Interviewer: A lone arginine sits among the aspartates and glutamates of this site, on a four helix bundle protein from Gemmatimonadota. The binder is a nanobody, numbered sequentially along its chain rather than by an antibody scheme.

The target is MPPTLTPDTLSDRLIDFGAAVCEAIRELPKGLVTNHLARQVIRSATSPAANYAEARSAESRRDFVHKMQVCLKELRETSLWLRFAARLGGPKAEVGALEAECQELIAVFVRSINTAKASGSQRRGATS

The starting nanobody is EVQLVESGGGLVQAGGSLRLSCVASGIPFYSFELAWYRQPPGNERDWVATIRFKRTDYADSVKGRFTVSRDNAKNTLYLQMNSLEPEDTATYYCWDRRTDIWGQGTLVTVSS

Here is the predicted structure of the unmutated complex.
């Protein structure tokens, strides 16, 4: 089995993802629209690693959830920009693989956020 | 549809080297994360090495002896195996994380 996903390996995975997106974006055709897209996606693709580093240093569960939600928002924005890149002349196979990785990362953050919220809510019991 | 085909296996003496290849065939294909697994006779599949973008990771049992690499232009994943031991005897498989596609495997036999 591959190594278990840990905070350190998730950080590396986010860094690898951001770097790969930045590399793929260099292959966009030059132009006003695609230059604007490149600037947007470079920011959104690199931001999750930085925000996750802050989440790892969170001082409360609420603070952790908030910072993780920022990561999730940036990943969803990156997914959108990758879809634009594919339609605007980006390398479709590479962009497609990065979109798939982006969706896996989104799922990781959704699960982590839900787990953190469930831990907080178990003291209050279930309402039927 | 993408297919993965391993090659390069064979019989080699302990201490020897082999280079395995895994070619992705079919439509143009880019894989963000690829891995090598191996299945020793009568045992379960064990993880060997992963390449994700430009990062490589190895199982402790092969670290320092095996090197994973790839050539994206050829859609080929490589495993360079050095200082082979009889315990490295197994069928070696490549795997693509995104598609969950496995190759058919290539047999490596290391004799003492």
């Amino acid at each position: 089995m591959p190594p278990t996903l840990t905070p350190d390996t998730l950080s590396d995975r986010l860094i690898d993802f951001g770097a790969a997106v930045c590399e793929a974006i260099r292959e966009l055709p030059k132009g006003l629209v695609t230059n604007h897209l490149a600037r947007q996606v470079i920011r959104s693709a690199t931001s999750p690693a930085a925000n996750y580093a802050e989440a790892r240093s969170a001082e409360s569960r609420r603070d952790f959830v908030h910072k993780m939600q920022v990561c999730l928002k940036e990943l969803r924005e990156t997914s959108l920009w990758l879809r634009f890149a594919a339609r605007l002349g980006g390398p479709k196979a590479e962009v497609g693989a990065l979109e798939a990785e982006c969706q896996e990362l989104i799922a990781v953050f959704v699960r982590s956020i839900n787990t953190a919220k469930a831990s907080g809510s178990q003291r209050r019991g279930a309402t039927s | 549809e993408v297919q993965l085909v391993e090659s390069g296996g064979g019989l080699v003496q302990a201490g020897g080297s082999l280079r395995l290849s895994c070619v992705a065939s079919g439509i143009p294909f880019y894989s963000f994360e690829l891995a090598w697994y191996r299945q020793p006779p009568g045992n379960e599949r064990d993880w060997v090495a992963t390449i994700r973008f430009k990062r490589t990771d190895y199982a402790d049992s092969v670290k320092g002896r095996f090197t994973v690499s790839r050539d994206n232009a050829k859609n080929t994943l490589y495993l360079q195996m050095n200082s082979l031991e009889p315990e490295d005897t197994a069928t070696y498989y490549c795997w693509d994380r995104r598609t969950d596609i496995w190759g058919q495997g290539t047999l490596v036999t290391v004799s003492s």

What kind of evidence do we have?

Designer: Every structure and outcome here is a computed prediction, and no affinity is measured. Each variant is compared with the working design, the best so far.

Interviewer: Take the binder's proline 28 to isoleucine, tyrosine 30 to arginine and arginine 55 to asparagine.

Designer: Pro28 grazes target Ala93, Tyr30 lies against Ala93, Glu94 and Ala97, and Arg55 meets Asp12 and Asp16, forming a salt bridge with Asp12. The variant is computed to be unfavorable. Ile28 finds no steady partner, the other two only brush the target, and binder Lys54 loses its bridge to Glu23. Lost packing and charge pairing probably both matter.

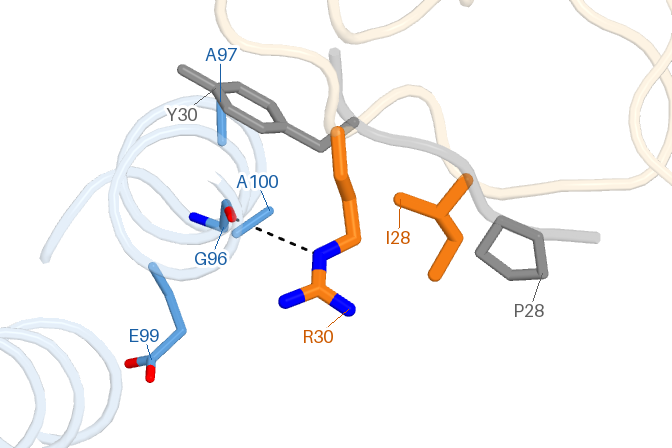
Tyrosine 30 to arginine and proline 28 to isoleucine near target Gly96, Ala97 and Ala100, with old side chains gray, new ones orange and the target blue. Each close-up shows one of several predicted models, with close polar atoms joined by dashes; the text counts only contacts that most of the models share.

Interviewer: What about phenylalanine 29 to tyrosine, tyrosine 30 to phenylalanine and phenylalanine 53 to asparagine?

Designer: Phe29 skims target Ala93, beside Tyr30's patch, while Phe53 in CDR2 covers Asp16, Ala19, Ala20 and Glu23. This combination is computed to be unfavorable, with no reliable pose. A small polar asparagine may cover those alanines poorly, but its effect isn't isolated.

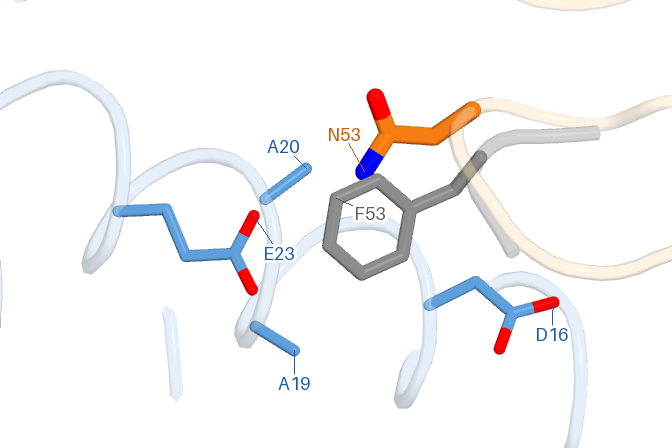
Phenylalanine 53 to asparagine, with target Asp16, Ala19, Ala20 and Glu23.

Interviewer: And tyrosine 30 to histidine with arginine 52 to serine?

Designer: Tyr30 rests on its usual patch, and Arg52 touches target Arg13 and pairs with Asp16. The result is computed to be about neutral, so the working design stays. His30 still covers Ala93 and Ala97, Ser52 hydrogen-bonds to Asp16, and binder Arg55 switches its bridge from Asp12 to Asp16. These substitute contacts seem to compensate.

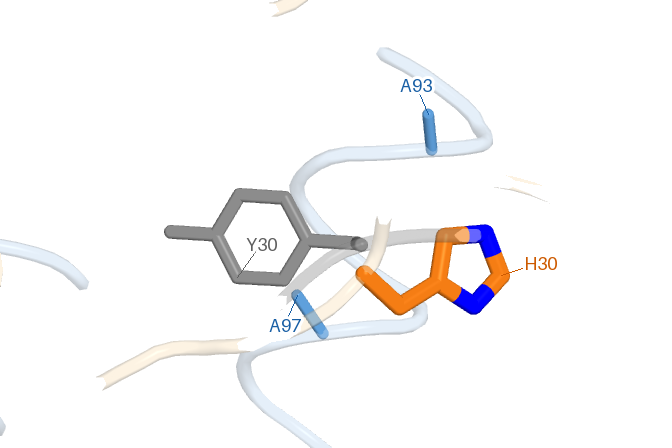
Tyrosine 30 to histidine, with target Ala93 and Ala97.

Interviewer: How about lysine 54 to phenylalanine and arginine 97 to histidine?

Designer: Lys54 pairs with target Glu23. The binder's Arg97, in CDR3, pairs with Glu104 but lies near the like-charged Arg13. The pair of changes is computed to be strongly unfavorable, and the binder cannot be placed with confidence. Giving up two positive charges against an acidic surface is a plausible cause.

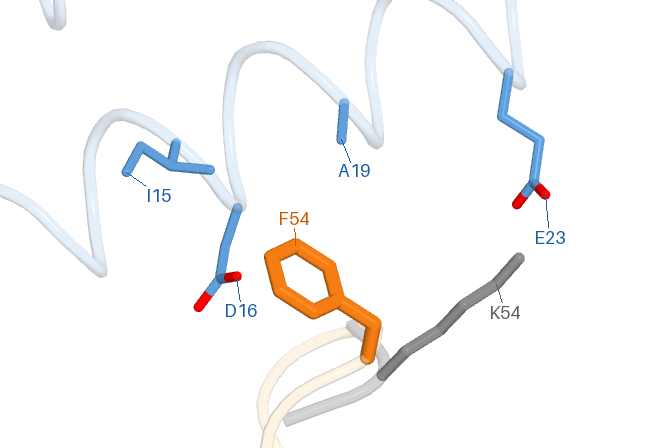
Lysine 54 to phenylalanine, with target Asp16, Ala19 and Glu23.

Interviewer: Suppose arginine 97 to histidine comes with tyrosine 30 to histidine.

Designer: The old residues supply the bridge to target Glu104 and the packing on Ala93, Glu94 and Ala97. Replacing them is computed to be very unfavorable, with no dependable pose. His30 is tolerated alongside Ser52, so suspicion falls on losing Arg97's bridge in this setting.

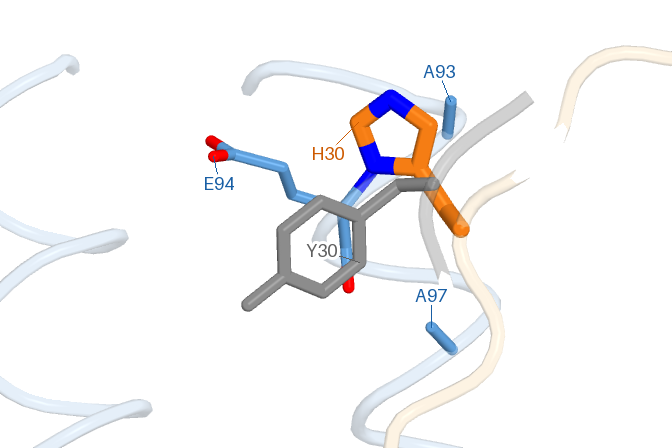
Tyrosine 30 to histidine, with target Ala93, Glu94 and Ala97.

Interviewer: What do phenylalanine 29 to tyrosine and phenylalanine 32 to proline do?

Designer: Both are in CDR1. Phe29 hardly reaches target Ala93, whereas Phe32 spans Asp16, Phe17, Ala20, Leu98 and Glu101. The variant is computed to be favorable and becomes the working design. The pose shifts: Tyr29 lies along Ala93, Gly96, Ala97 and Ala100, and Pro32 meets Ala97 and Glu101. Binder Phe53 moves onto Leu98 and Glu101, and Tyr30 hydrogen-bonds to Glu94. The compact proline may make room for Phe53, while alanines and glycine offer a flat bed for Tyr29's ring.

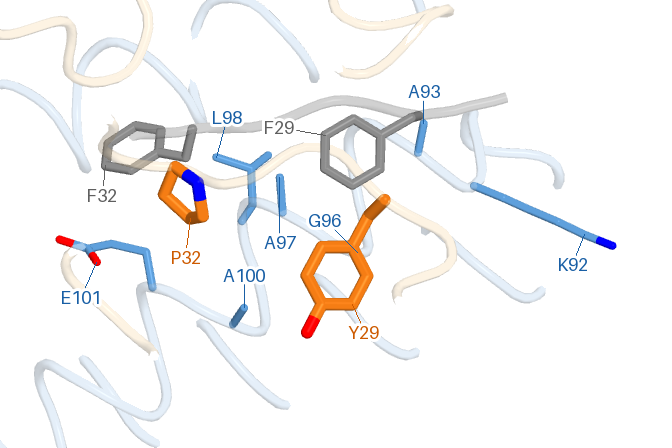
Phenylalanine 32 to proline and phenylalanine 29 to tyrosine, with target Ala93, Gly96, Ala97, Ala100 and Glu101.

Interviewer: Consider tyrosine 30 to glutamate, lysine 54 to arginine and arginine 97 to tyrosine.

Designer: Tyr30 has its packing and its hydrogen bond to target Glu94, Lys54 holds Glu23, and Arg97 now merely sits near Arg13. Together the changes are computed to be highly unfavorable, and no convincing pose emerges. Glu94 might repel a glutamate, though any of the three could contribute.

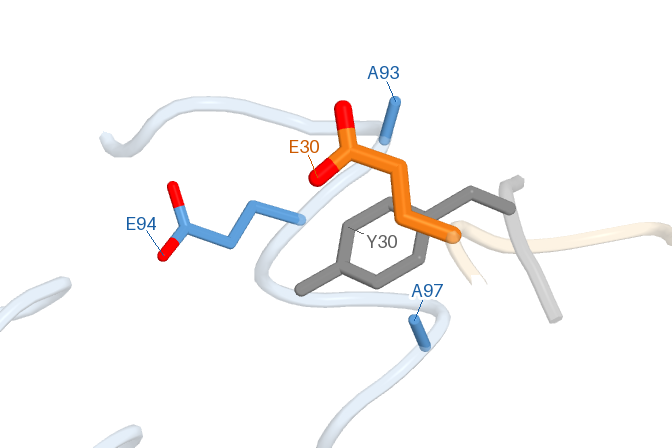
Tyrosine 30 to glutamate, with target Ala93, Glu94 and Ala97.

Interviewer: And tyrosine 29 to arginine with arginine 97 to asparagine?

Designer: Tyr29 covers the target's alanine and glycine strip, and Arg97 neighbors Arg13. This is computed to be strongly unfavorable, leaving the pose uncertain. A flexible, charged arginine probably suits that nonpolar strip less well than a ring does.

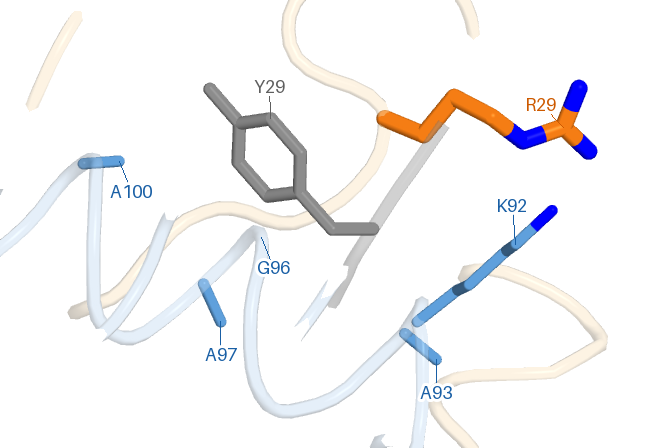
Tyrosine 29 to arginine, with target Ala93, Gly96, Ala97 and Ala100.

Interviewer: What about threonine 50 to valine and phenylalanine 53 to leucine?

Designer: Thr50 has no steady contact, and Phe53 touches target Ala20, Leu98 and Glu101. The outcome is computed to be unfavorable by a wide margin. Val50 stays out of contact, Leu53 keeps Leu98 and Glu101 but not Ala20, and Tyr30's hydrogen bond disappears. In this pose, the lost contacts seem to go uncompensated.

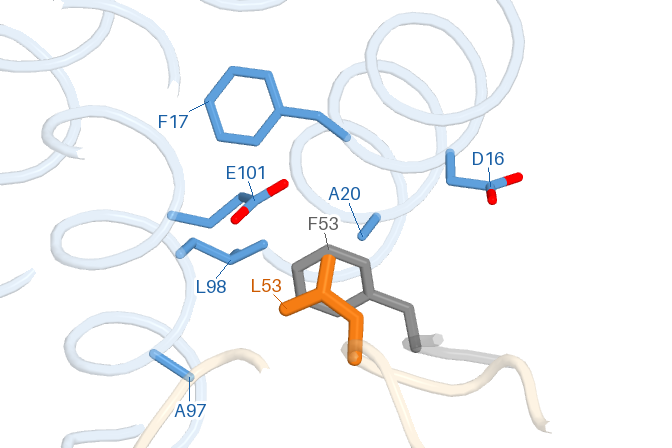
Phenylalanine 53 to leucine, with target Ala20, Leu98 and Glu101.

Interviewer: Take tyrosine 30 to leucine with arginine 97 to histidine.

Designer: Tyr30 packs on target Ala93, Glu94 and Ala97, and Arg97 lies near Arg13. The variant is computed to be very unfavorable, without a trustworthy pose. Leucine cannot make the hydrogen bond to Glu94, which may matter in this arrangement.

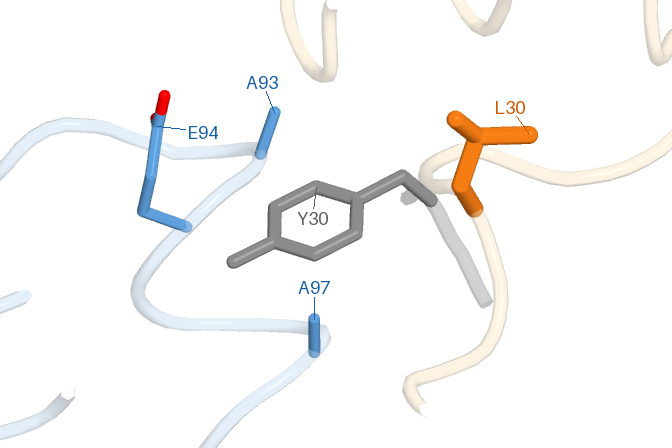
Tyrosine 30 to leucine, with target Ala93, Glu94 and Ala97.

Interviewer: What of phenylalanine 53 to leucine, aspartate 57 to asparagine and arginine 97 to histidine?

Designer: Phe53 sits on target Ala20, Leu98 and Glu101, Asp57 has no lasting contact, and Arg97 is close to Arg13. This set is computed to be favorable, and all three carry forward. The pose moves again. Leu53 keeps Leu98 and Glu101, Asn57 reaches Pro3, and His97 grazes Glu104. Binder Tyr29 lets go of Ala93, Gly96 and Ala97, while Arg52 now bridges Glu101 and Glu104. Removing an acid near an acidic target and easing repulsion from Arg13 could both help. Leu53 and His97 appear in unfavorable variants too, so context evidently counts.

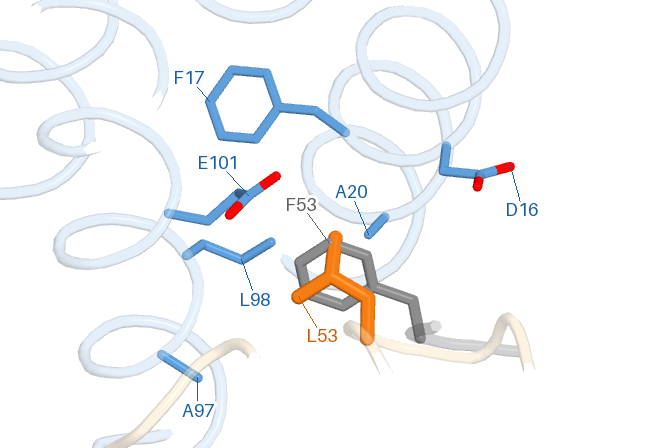
Phenylalanine 53 to leucine, with target Phe17, Ala20, Leu98 and Glu101.

Interviewer: How do tyrosine 30 to aspartate and asparagine 57 to isoleucine fare?

Designer: Tyr30 now covers target Ala93, Gly96 and Ala97, and Asn57 touches Pro3. The changes are computed to be strongly unfavorable. Ile57 retains Pro3, but Asp30 keeps only Gly96. A short, charged side chain is probably a poor cover for the alanines.

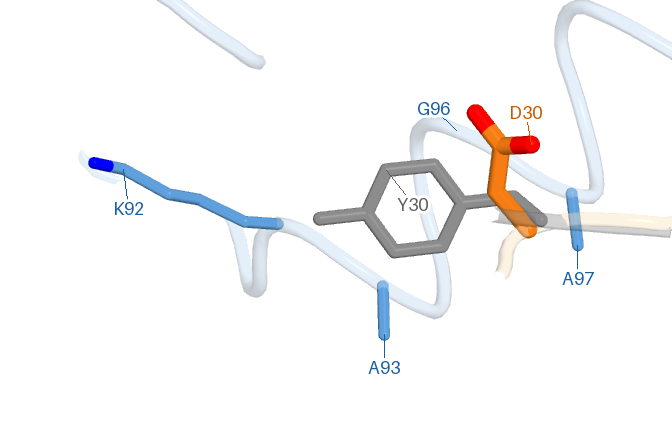
Tyrosine 30 to aspartate, with target Ala93, Gly96 and Ala97.

Interviewer: And serine 31 to isoleucine with arginine 52 to lysine?

Designer: Ser31 makes no steady contact, while Arg52 lies against target Arg13 and bridges Glu101 and Glu104. The variant is computed to be highly unfavorable, and its placement is unreliable. Lysine keeps the charge but may not span two glutamates as arginine's broad tip does. Ile31 could also disturb CDR1.

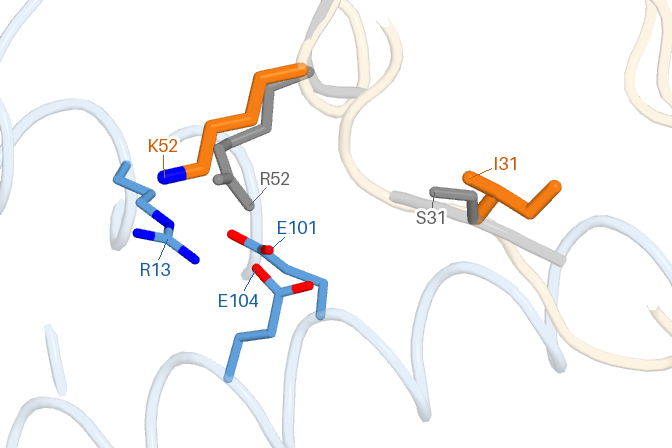
Arginine 52 to lysine and serine 31 to isoleucine, with target Arg13, Glu101 and Glu104.

Interviewer: What about arginine 52 to threonine and histidine 97 to proline?

Designer: Arg52 holds those two target glutamates, and His97 just brushes Glu104. This too is computed to be very unfavorable, with no settled pose. Serine is tolerated at 52 in the starting design, so the arginine may matter more in its new role, though proline could also distort CDR3.

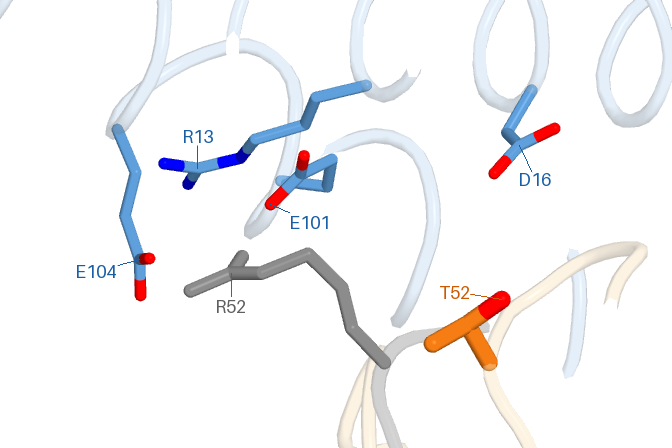
Arginine 52 to threonine, with target Arg13, Asp16, Glu101 and Glu104.

Interviewer: Suppose we have serine 31 to alanine and arginine 55 to proline.

Designer: Ser31 is out of steady contact, and Arg55 touches target Asp12 and pairs with Asp16. The effect is computed to be large and unfavorable. Neither new residue engages the target, and binder Arg52 loses both bridges. Proline removes a charge and may reshape CDR2, which would explain the damage nearby.

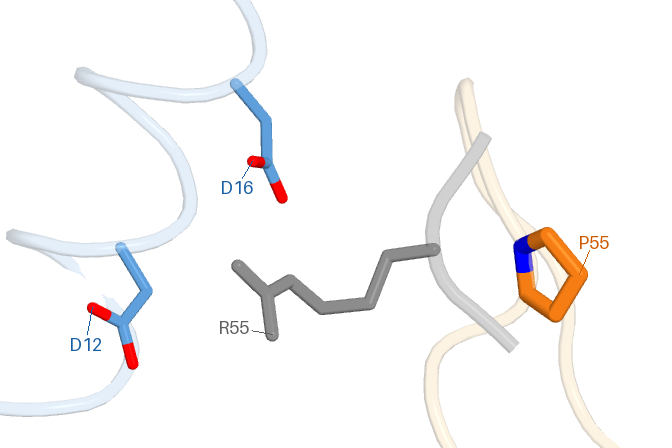
Arginine 55 to proline, with target Asp12 and Asp16.

Interviewer: And tyrosine 30 to glutamate with lysine 54 to isoleucine?

Designer: Tyr30 lies on target Ala93, Gly96 and Ala97, and Lys54 pairs with Glu23. The combination is computed to be strongly unfavorable. Glu30 touches only Gly96, and Ile54 meets Asp16 with no charge to offer. Both changes make the binder more negative, which likely suits this surface badly.

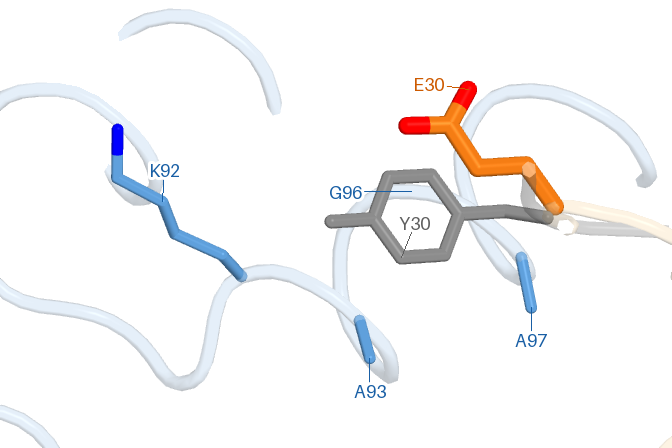
Tyrosine 30 to glutamate, with target Ala93, Gly96 and Ala97.

Interviewer: Consider tyrosine 30 to leucine, proline 32 to leucine and histidine 97 to serine.

Designer: Tyr30 has the same patch, Pro32 sits against target Ala100 and Glu101, and His97 skims Glu104. These are computed to be very unfavorable, and the model finds no credible pose. A larger, more flexible residue at 32 may undo the loop's fit, but the three can't be separated.

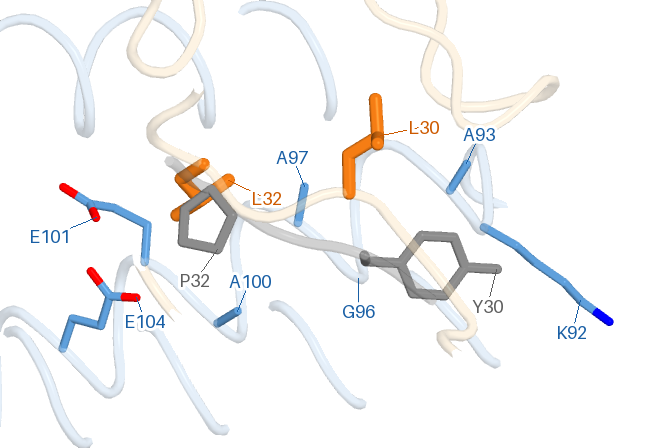
Proline 32 to leucine and tyrosine 30 to leucine, with target Ala93, Ala97, Ala100 and Glu101.

Interviewer: What about tyrosine 30 to leucine with threonine 50 to valine?

Designer: Tyr30 covers target Ala93, Gly96 and Ala97, and Thr50 only just reaches Pro3. The pair is computed to be favorable and joins the working design. Leu30 merely grazes Ala97, but binder Tyr29 regains Ala93, Gly96 and Ala97, and Val50 settles on Pro3. Leucine may yield the strip to its neighbor, with no Glu94 hydrogen bond left to lose, while valine gives the proline a nonpolar partner.

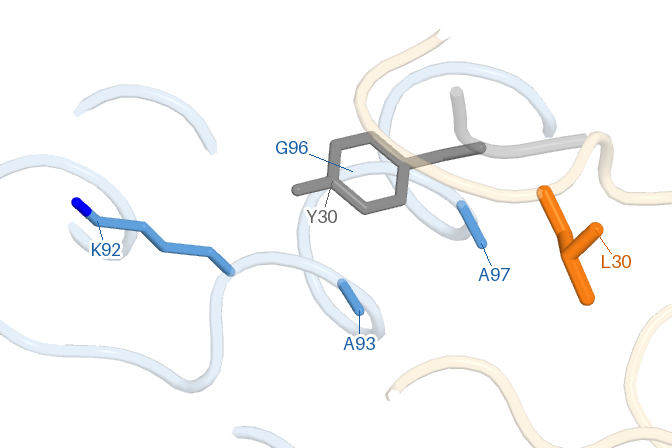
Tyrosine 30 to leucine, with target Ala93, Gly96 and Ala97.

Interviewer: And proline 32 to glutamate with leucine 53 to methionine?

Designer: Pro32 touches target Ala100 and Glu101, and Leu53 touches Leu98 and Glu101. The variant is computed to be highly unfavorable, with the pose in doubt. Placing a glutamate beside Glu101 is the likelier problem, though methionine isn't cleared.

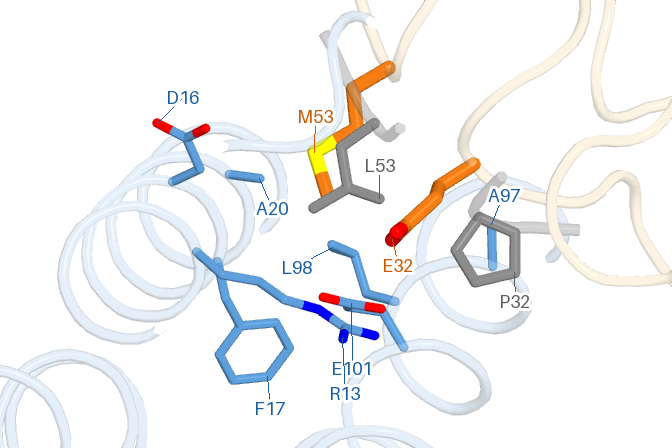
Leucine 53 to methionine and proline 32 to glutamate, with target Phe17, Leu98 and Glu101.

Interviewer: Which design comes out best overall?

Designer: The one carrying Tyr29, Leu30, Pro32, Val50, Leu53, Asn57 and His97. It is computed to be far more favorable than the start, with a confidently predicted interface.

Its sequence is EVQLVESGGGLVQAGGSLRLSCVASGIPYLSPELAWYRQPPGNERDWVAVIRLKRTNYADSVKGRFTVSRDNAKNTLYLQMNSLEPEDTATYYCWDHRTDIWGQGTLVTVSS

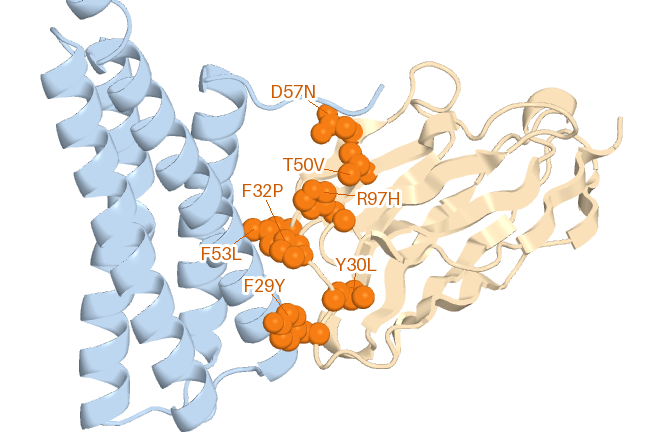
The final complex, with the target pale blue, the binder pale orange and the changed side chains as orange spheres.

Interviewer: So what does this target want from a binder?

Designer: The predictions favor an aromatic ring at binder position 29 over target Ala93, Gly96 and Ala97, a compact proline at 32 against Ala100 and Glu101, and a hydrophobic residue at 53 on Leu98. They favor positive charges facing the acids: Arg52 for Glu101 and Glu104, Lys54 for Glu23, and Arg55 for Asp16. Binder Trp47, Val50 and Asn57 cover the target's proline-rich N-terminus.

They argue against acids at 30 or 32, and against replacing those basic CDR2 residues in the final pose, even with another base. These changes all come in groups, so individual credit is uncertain. Leu30, Val50, Leu53 and His97 each appear in both favorable and unfavorable variants, so judge a side chain together with its neighbors and the pose they produce.